# Shaping a minibinder for a jacalin-like lectin domain

Target, a jacalin-like lectin domain protein from Mycena albidolilacea: MTLHGGNGGEPFDDGTGGSVRPRLSAIIVRYGWRLDFIQCQYDDGTFTQGHGGEGGQEQVFQLLPDEHIVSISGRSADEVDGIQFTTNTGRQSPYFGGSGGNAFVDPAPQGMRLYSFRGRSAARVDALAPNWV

Starting binder, 64 residues and the first baseline: DPAMDRLLRNYLFLARRVERAQAARENSPPPPNDPPGGGPPRPILPEETLRELAEYQARKEAAA

This is the structural model for those sequences.
Amino acid sequence: MTLHGGNGGEPFDDGTGGSVRPRLSAIIVRYGWRLDFIQCQYDDGTFTQGHGGEGGQEQVFQLLPDEHIVSISGRSADEVDGIQFTTNTGRQSPYFGGSGGNAFVDPAPQGMRLYSFRGRSAARVDALAPNWV
Amino acid sequence: DPAMDRLLRNYLFLARRVERAQAARENSPPPPNDPPGGGPPRPILPEETLRELAEYQARKEAAA
Repeated sequence: MTLHGGNGGEPFDDGTGGSVRPRLSAIIVRYGWRLDFIQCQYDDGTFTQGHGGEGGQEQVFQLLPDEHIVSISGRSADEVDGIQFTTNTGRQSPYFGGSGGNAFVDPAPQGMRLYSFRGRSAARVDALAPNWV
Repeated sequence: DPAMDRLLRNYLFLARRVERAQAARENSPPPPNDPPGGGPPRPILPEETLRELAEYQARKEAAA
């Protein structure tokens, strides 16, 4: 699957879990005119490593108990300009970011859901792709 | 409901984290660049999230 964004920063991949795979519960972002930071929380209270920097405004997209993410959309160019999440019930997060870059849509394969992210980061999120499970 | 209790506990932890981050940001410089057009969207307020969770719980109870 293609990374959305550019080639700056250092690679990361949060993976698809082990034999125990807690449910994705929330996504934490920081953003302004770009996506500055991203991190996942699971329903057992654990987190992925945070990716990106301290800039931007922090916000949480909390999933309801029966929800999972089935599509990621956004804008990107040499970095990720912004991101938005769509759940299985059609509920959408706010768009987290600015108006630069070019639009992308990354839908989950049929029957799959977002578990975590992979990409590149440094002071901001340079590139991002979903890990579908 | 144990699953709902865990979710609320986890959410309250995140809401406190967001609150601390917002307080720290009030002394930060503005972003260096502005593209033409609008700014970032407004944040999701804790009241909005708590309302969504309460409505979910009500739907679950009505279905039982």

The binder has two helices joined by a long loop. Its first helix crosses target strands bearing I28, Q41, E58 and V60, the loop reaches target W33, and the second helix sits near target L64 and R91. All structures and binding changes here come from computation, not measurement.

## 1. Position 33

Binder loop residue N33 grazes target W33. Is N to S at position 33 a help, a hindrance, or neither for binding?

Prediction: Neither, really. The mutant cannot be placed reliably, so its contacts are unknown. The baseline stays.

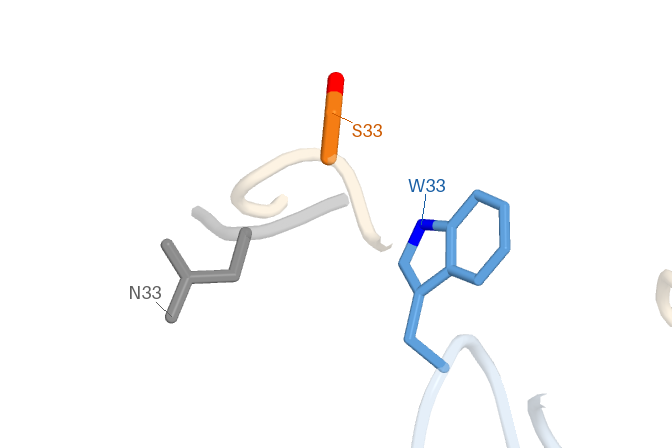
N to S at position 33, overlaid on the baseline pose, with the old side chain gray, the new one orange and target W33 blue. Dashes in these pictures mark polar contacts in a single prediction; some don't hold up in repeat predictions, and the text doesn't count them.

## 2. Positions 14 and 56

In the binder's helices, L14 nestles among target I28, Q41, F47 and V60, while Y56 meets target P65 and D66. Is L to E at position 14 with Y to F at position 56 affinity-enhancing, affinity-reducing, or neutral?

Prediction: Affinity-reducing. No dependable pose emerges. A carboxylate may suit that largely oily patch poorly, though either mutation could be responsible.

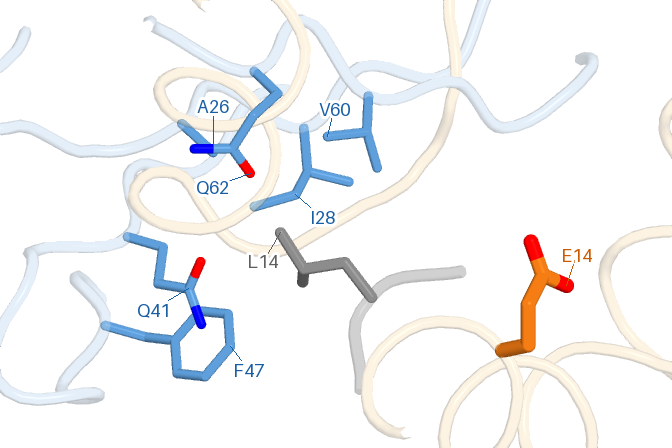
L to E at position 14, overlaid on the baseline pose near target I28, F47 and V60.

## 3. Positions 14 and 40

Binder L14 occupies that same patch, and loop P40 rests against target Y31, G32 and W33. Good or bad for binding: L to R at position 14 with P to L at position 40?

Prediction: Neither, so the baseline stands. The pose shifts: R14 hydrogen-bonds to target S25, Q41 and Q62, and L40's backbone to target Q59. Arginine's reach may let it trade oily contacts for polar ones.

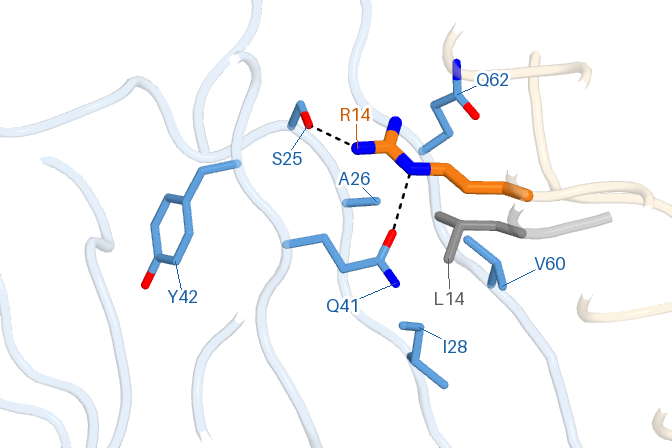
L to R at position 14, with target S25, Q41 and Q62.

## 4. Positions 14 and 52

Binder L14 touches target I28 and V60, and E52, in the second helix, forms a salt bridge with target R91. Is this binder improved by L to I at position 14 with E to M at position 52?

Prediction: It appears not; binding worsens, and the pose is uncertain. Methionine cannot keep the salt bridge, and isoleucine's branching may fit the helix less well.

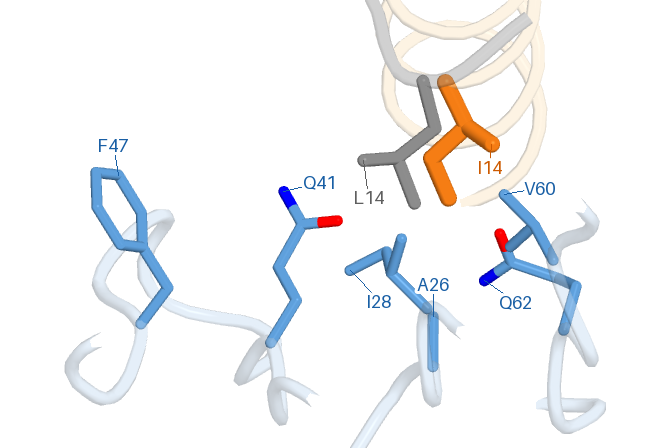
L to I at position 14, with target I28, F47 and V60.

## 5. Positions 17 and 25

On the binder's first helix, R17 bonds with target Q39 and E58, and R25 with target G56's backbone. What is the verdict on R to P at position 17 with R to I at position 25?

Prediction: A hindrance. The mutant finds no convincing placement. Both side chains lose their hydrogen-bonding groups, and proline probably disturbs the helix.

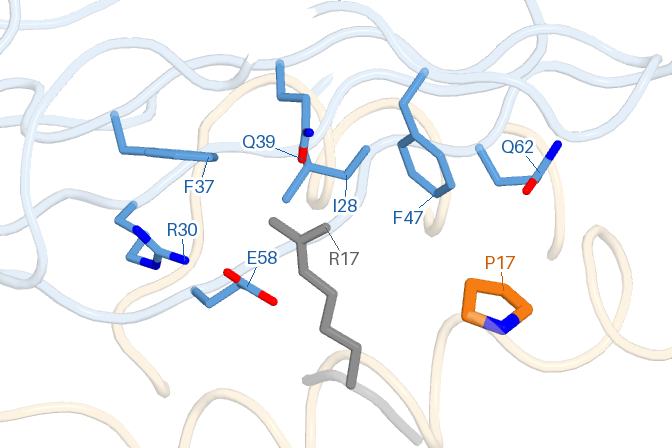
R to P at position 17, overlaid on the baseline pose near target Q39 and E58.

## 6. Position 43

Binder loop residue P43 only skims target Y31, Q57 and Q59. How would you classify P to V at position 43?

Prediction: Strongly affinity-enhancing, making this the new baseline. The pose shifts, V43 settles against target V60 and Q62, and binder R17 gains contact with target I28. Valine favors an extended backbone and restores the NH that proline lacks, which plausibly helps the loop lie along the target strand.

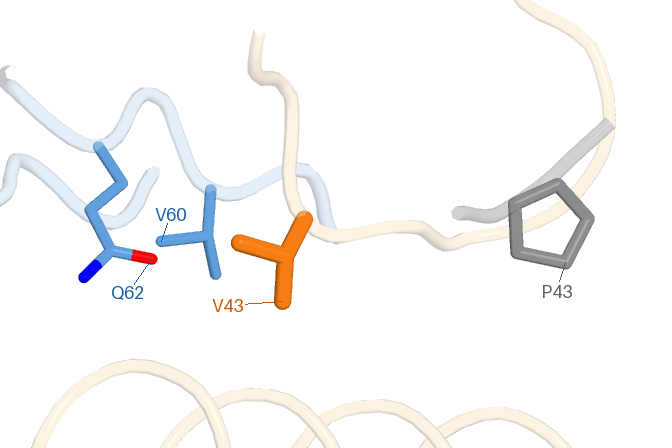
P to V at position 43 beside target V60 and Q62, with the old binder overlaid on the new pose.

## 7. Positions 21 and 25

In the binder's first helix, A21 touches target E58, while R25 contacts target G56 and Q57. Good or bad: A to L at position 21 with R to P at position 25?

Prediction: Bad. L21 still meets target E58, but P25 makes no lasting contact, and binder R17 loses its bond to target Q39. Those lost bonds, or helix strain from proline, may be the cause.

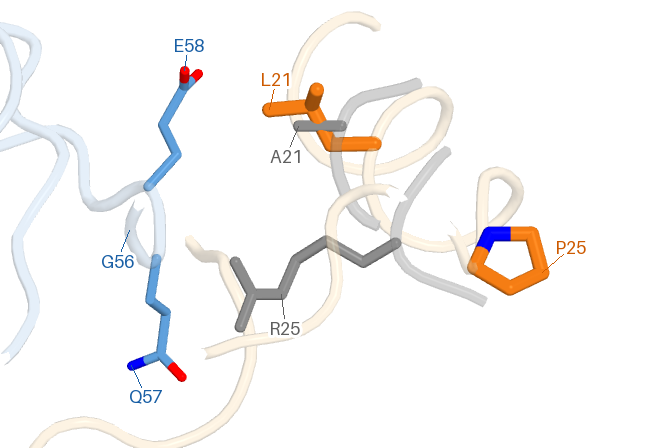
A to L at position 21 and R to P at position 25, with target G56, Q57 and E58.

## 8. Positions 39 and 41

In the binder loop, G39's backbone bonds to target Q57, which P41 also touches. Is binding improved by G to E at position 39 with P to A at position 41?

Prediction: It appears so, and both mutations join the baseline. E39 keeps the backbone bond, and A41 makes little contact. Binder N33 gains bonds to the backbone of target G32 and R34, so the benefit may come from a resettled loop.

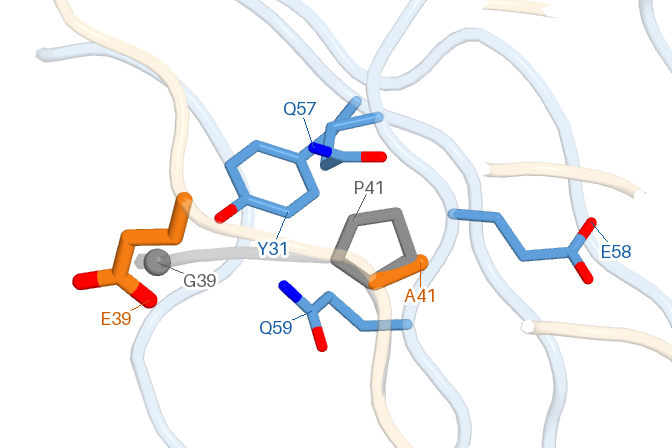
G to E at position 39 and P to A at position 41, with target Q57, E58 and Q59.

## 9. Positions 33 and 45

Binder N33 now bonds with target G32, W33, R34 and D36, and loop L45 leans on target Q62. Help, hindrance or neither: N to D at position 33 with L to I at position 45?

Prediction: Neither, and the baseline holds. I45 still touches target Q62. D33 gains a salt bridge with target R124, perhaps offset by lost hydrogen bonds and repulsion from target D36.

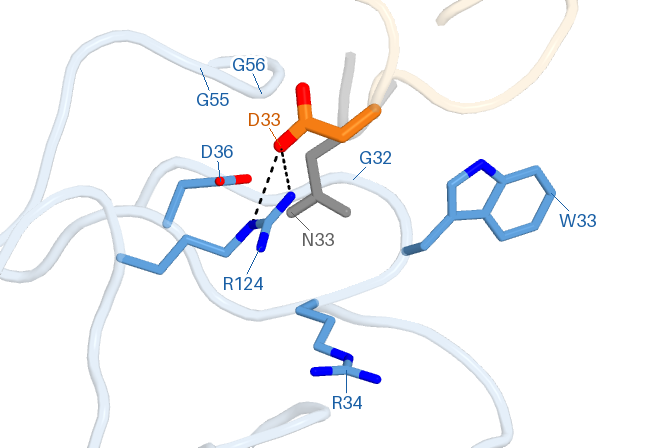
N to D at position 33, with target W33, D36 and R124.

## 10. Positions 34 and 42

In the binder loop, D34's backbone bonds to target W33, and R42's to target Q59 and V60. How does D to N at position 34 with R to F at position 42 affect affinity?

Prediction: It reduces affinity. N34 moves to target G56 and Q57, F42 loses its backbone bonds, and binder N33 sheds contacts. The loop seems less well seated.

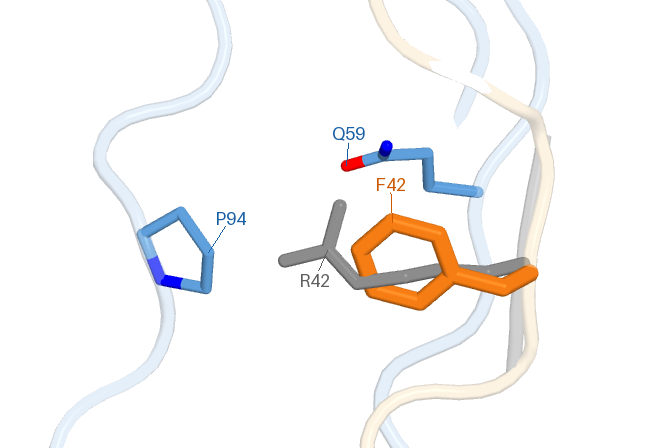
R to F at position 42, with target Q59 and P94.

## 11. Positions 10 and 17

Binder N10, in the first helix, bonds to target S25 and D43's backbone, while R17 bonds with target Q39 and E58. Good or bad: N to H at position 10 with R to H at position 17?

Prediction: Very bad, with no trustworthy pose. Shorter and mostly uncharged, histidine probably cannot replace arginine's salt bridge, although position 10 may also contribute.

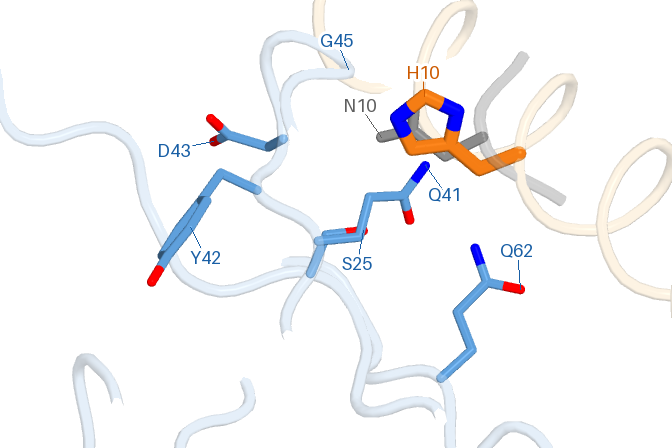
N to H at position 10, overlaid on the baseline pose near target S25, Q41 and D43.

## 12. Positions 13 and 31

Binder F13, in the first helix, lies against target F47, and loop P31 against target G55. Is the binder improved by F to I at position 13 with P to S at position 31?

Prediction: It appears so; this mutant becomes the baseline. I13 keeps the hydrophobic contact with target F47, S31 has no stable partner, and binder N33 loses some contacts. These changes do not explain the gain.

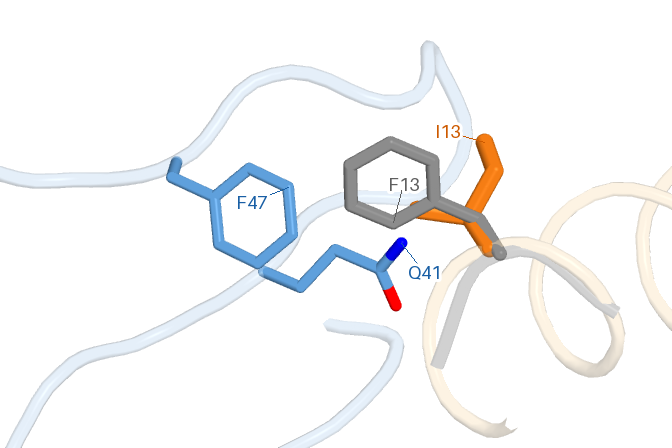
F to I at position 13, with target Q41 and F47.

## 13. Position 9

Binder R9, in the first helix, bonds to target D43's backbone. What is your verdict on R to K at position 9?

Prediction: Neither help nor hindrance; the baseline remains. K9 merely brushes target D44, suggesting that the lost bond matters little.

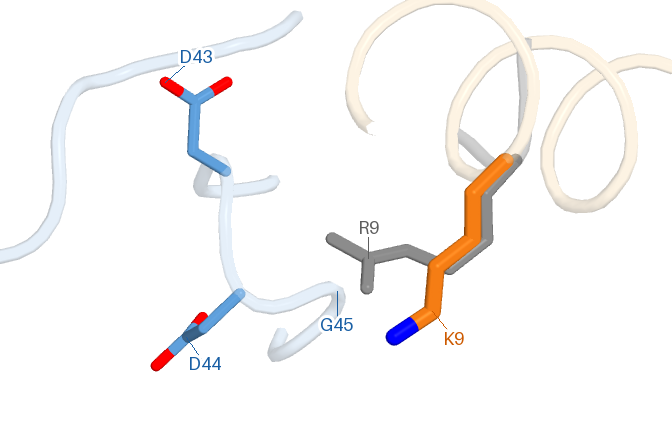
R to K at position 9, with target D43 and D44.

## 14. Positions 6 and 32

Binder R6, in the first helix, touches target D43, and loop P32 grazes target W33. How would you classify R to F at position 6 with P to F at position 32?

Prediction: Affinity-reducing. Neither ring makes much contact. Removing a positive charge beside target D43 may hurt, as may losing proline's stiffness.

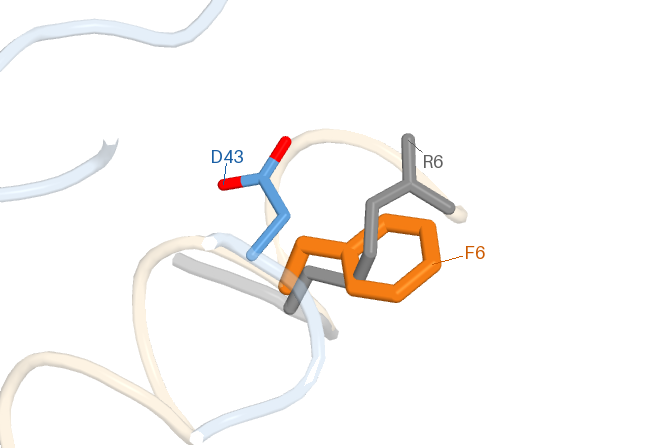
R to F at position 6, with target D43.

## 15. Positions 10 and 39

Binder N10 contacts target Q41 and bonds to target D43, while E39's backbone bonds to target Q57. Good or bad: N to I at position 10 with E to P at position 39?

Prediction: Neither, so the baseline is kept. Both hydrogen bonds disappear, but I10 fits against target Q41 and D43, and binder R6 gains a salt bridge with D43, possibly compensating.

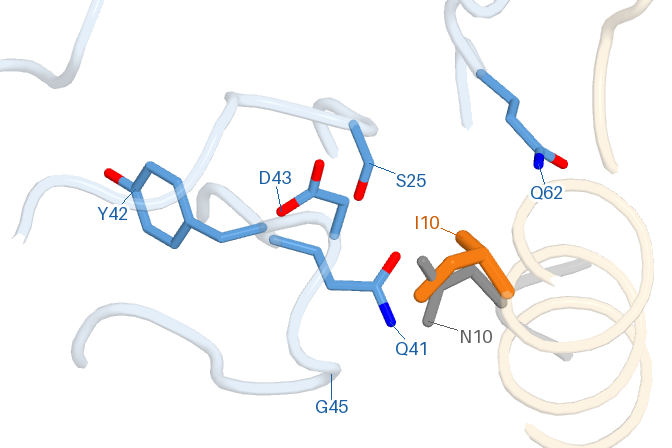
N to I at position 10, with target Q41 and D43.

## 16. Positions 17 and 42

Binder R17 touches target I28 and bonds with target Q39 and E58, while R42's backbone bonds to target Q59 and V60. Is binding improved by R to N at position 17 with R to I at position 42?

Prediction: It appears not; binding weakens. I42 retains the pairing with target V60, but N17 hardly reaches target E58. The missing salt bridge is a plausible cause.

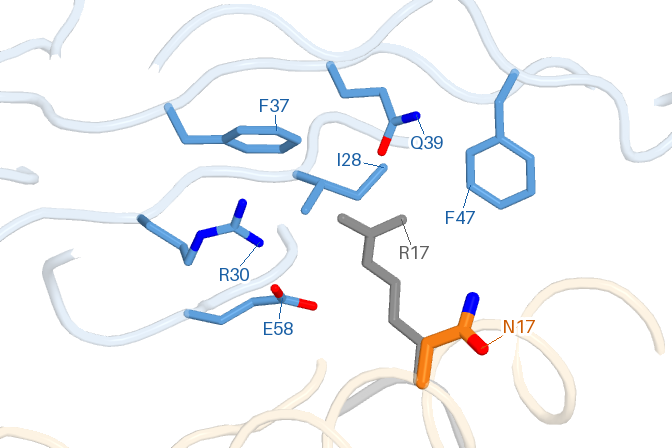
R to N at position 17, with target I28, Q39 and E58.

## 17. Position 44

Binder loop residue I44 pairs its backbone with target V60 and Q62, and touches target F61, P94 and F96. Help, hindrance or neither: I to V at position 44?

Prediction: Neither, leaving the baseline unchanged. V44 loses target F96 but keeps the pairing and the other hydrophobic contacts, which apparently suffice.

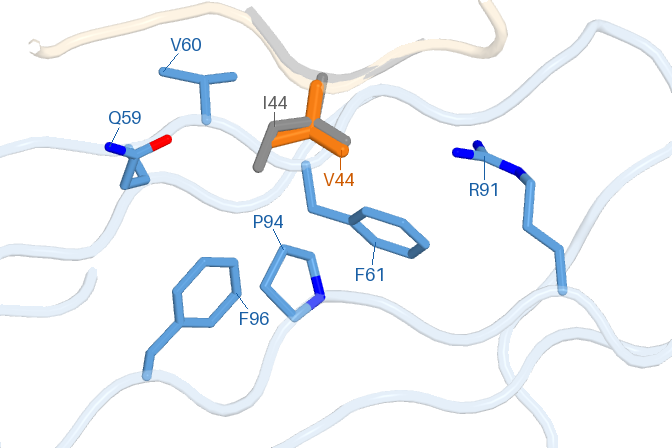
I to V at position 44, with target F61, P94 and F96.

## 18. Positions 21 and 39

Binder A21 touches target E58, and E39's backbone bonds to target Q57. How would you classify A to G at position 21 with E to G at position 39?

Prediction: Affinity-reducing. G39 keeps its bond, but G21 loses steady contact, and binder Q22 and R25 lose their bonds to target Q57. Glycine may loosen the helix, the loop, or both.

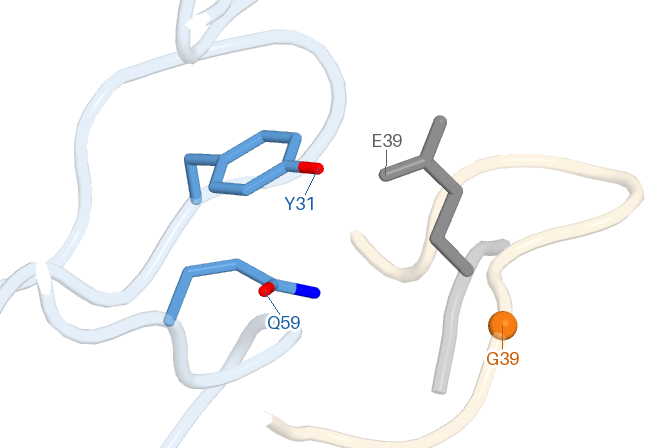
E to G at position 39, with target Y31 and Q59.

## What the target wants

The best design is mutant 12, carrying I13, S31, E39, V43 and A41: DPAMDRLLRNYLILARRVERAQAARENSPPSPNDPPGGEPARVILPEETLRELAEYQARKEAAA

Its modelled interface is confident, and it is predicted to bind far better than the starting binder.

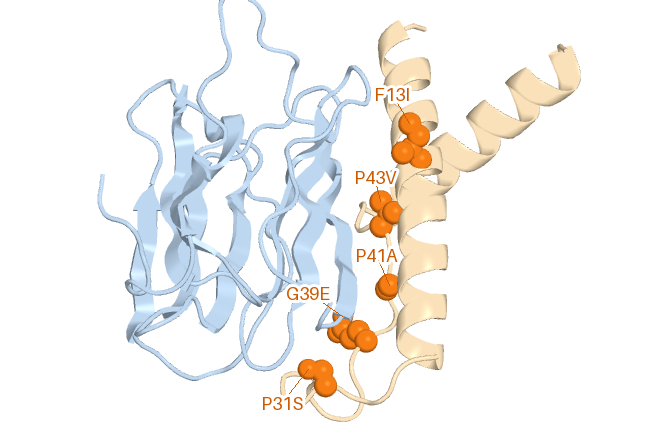
The final complex, with the target pale blue, the binder pale orange and the mutated side chains as orange spheres.

The predictions favor a binder loop that pairs like a strand with target V60 and Q62, through the backbone of positions 42 and 44. Valine at 43 brings the only gain traceable to a single mutation, and either isoleucine or valine at 44 covers target F61 and P94.

On the binder's first helix, they favor isoleucine at 13 against target F47, leucine at 14 against target I28 and V60, and a long, positive arginine at 17 reaching target Q39 and E58. Binder positions 9 and 33 tolerate the similar side chains tried.

The predictions discourage replacing binder R17, putting proline or glycine into the first helix, and placing bulky rings at binder positions 6, 32 or 42. These warnings all rest on paired mutations, so individual blame remains uncertain.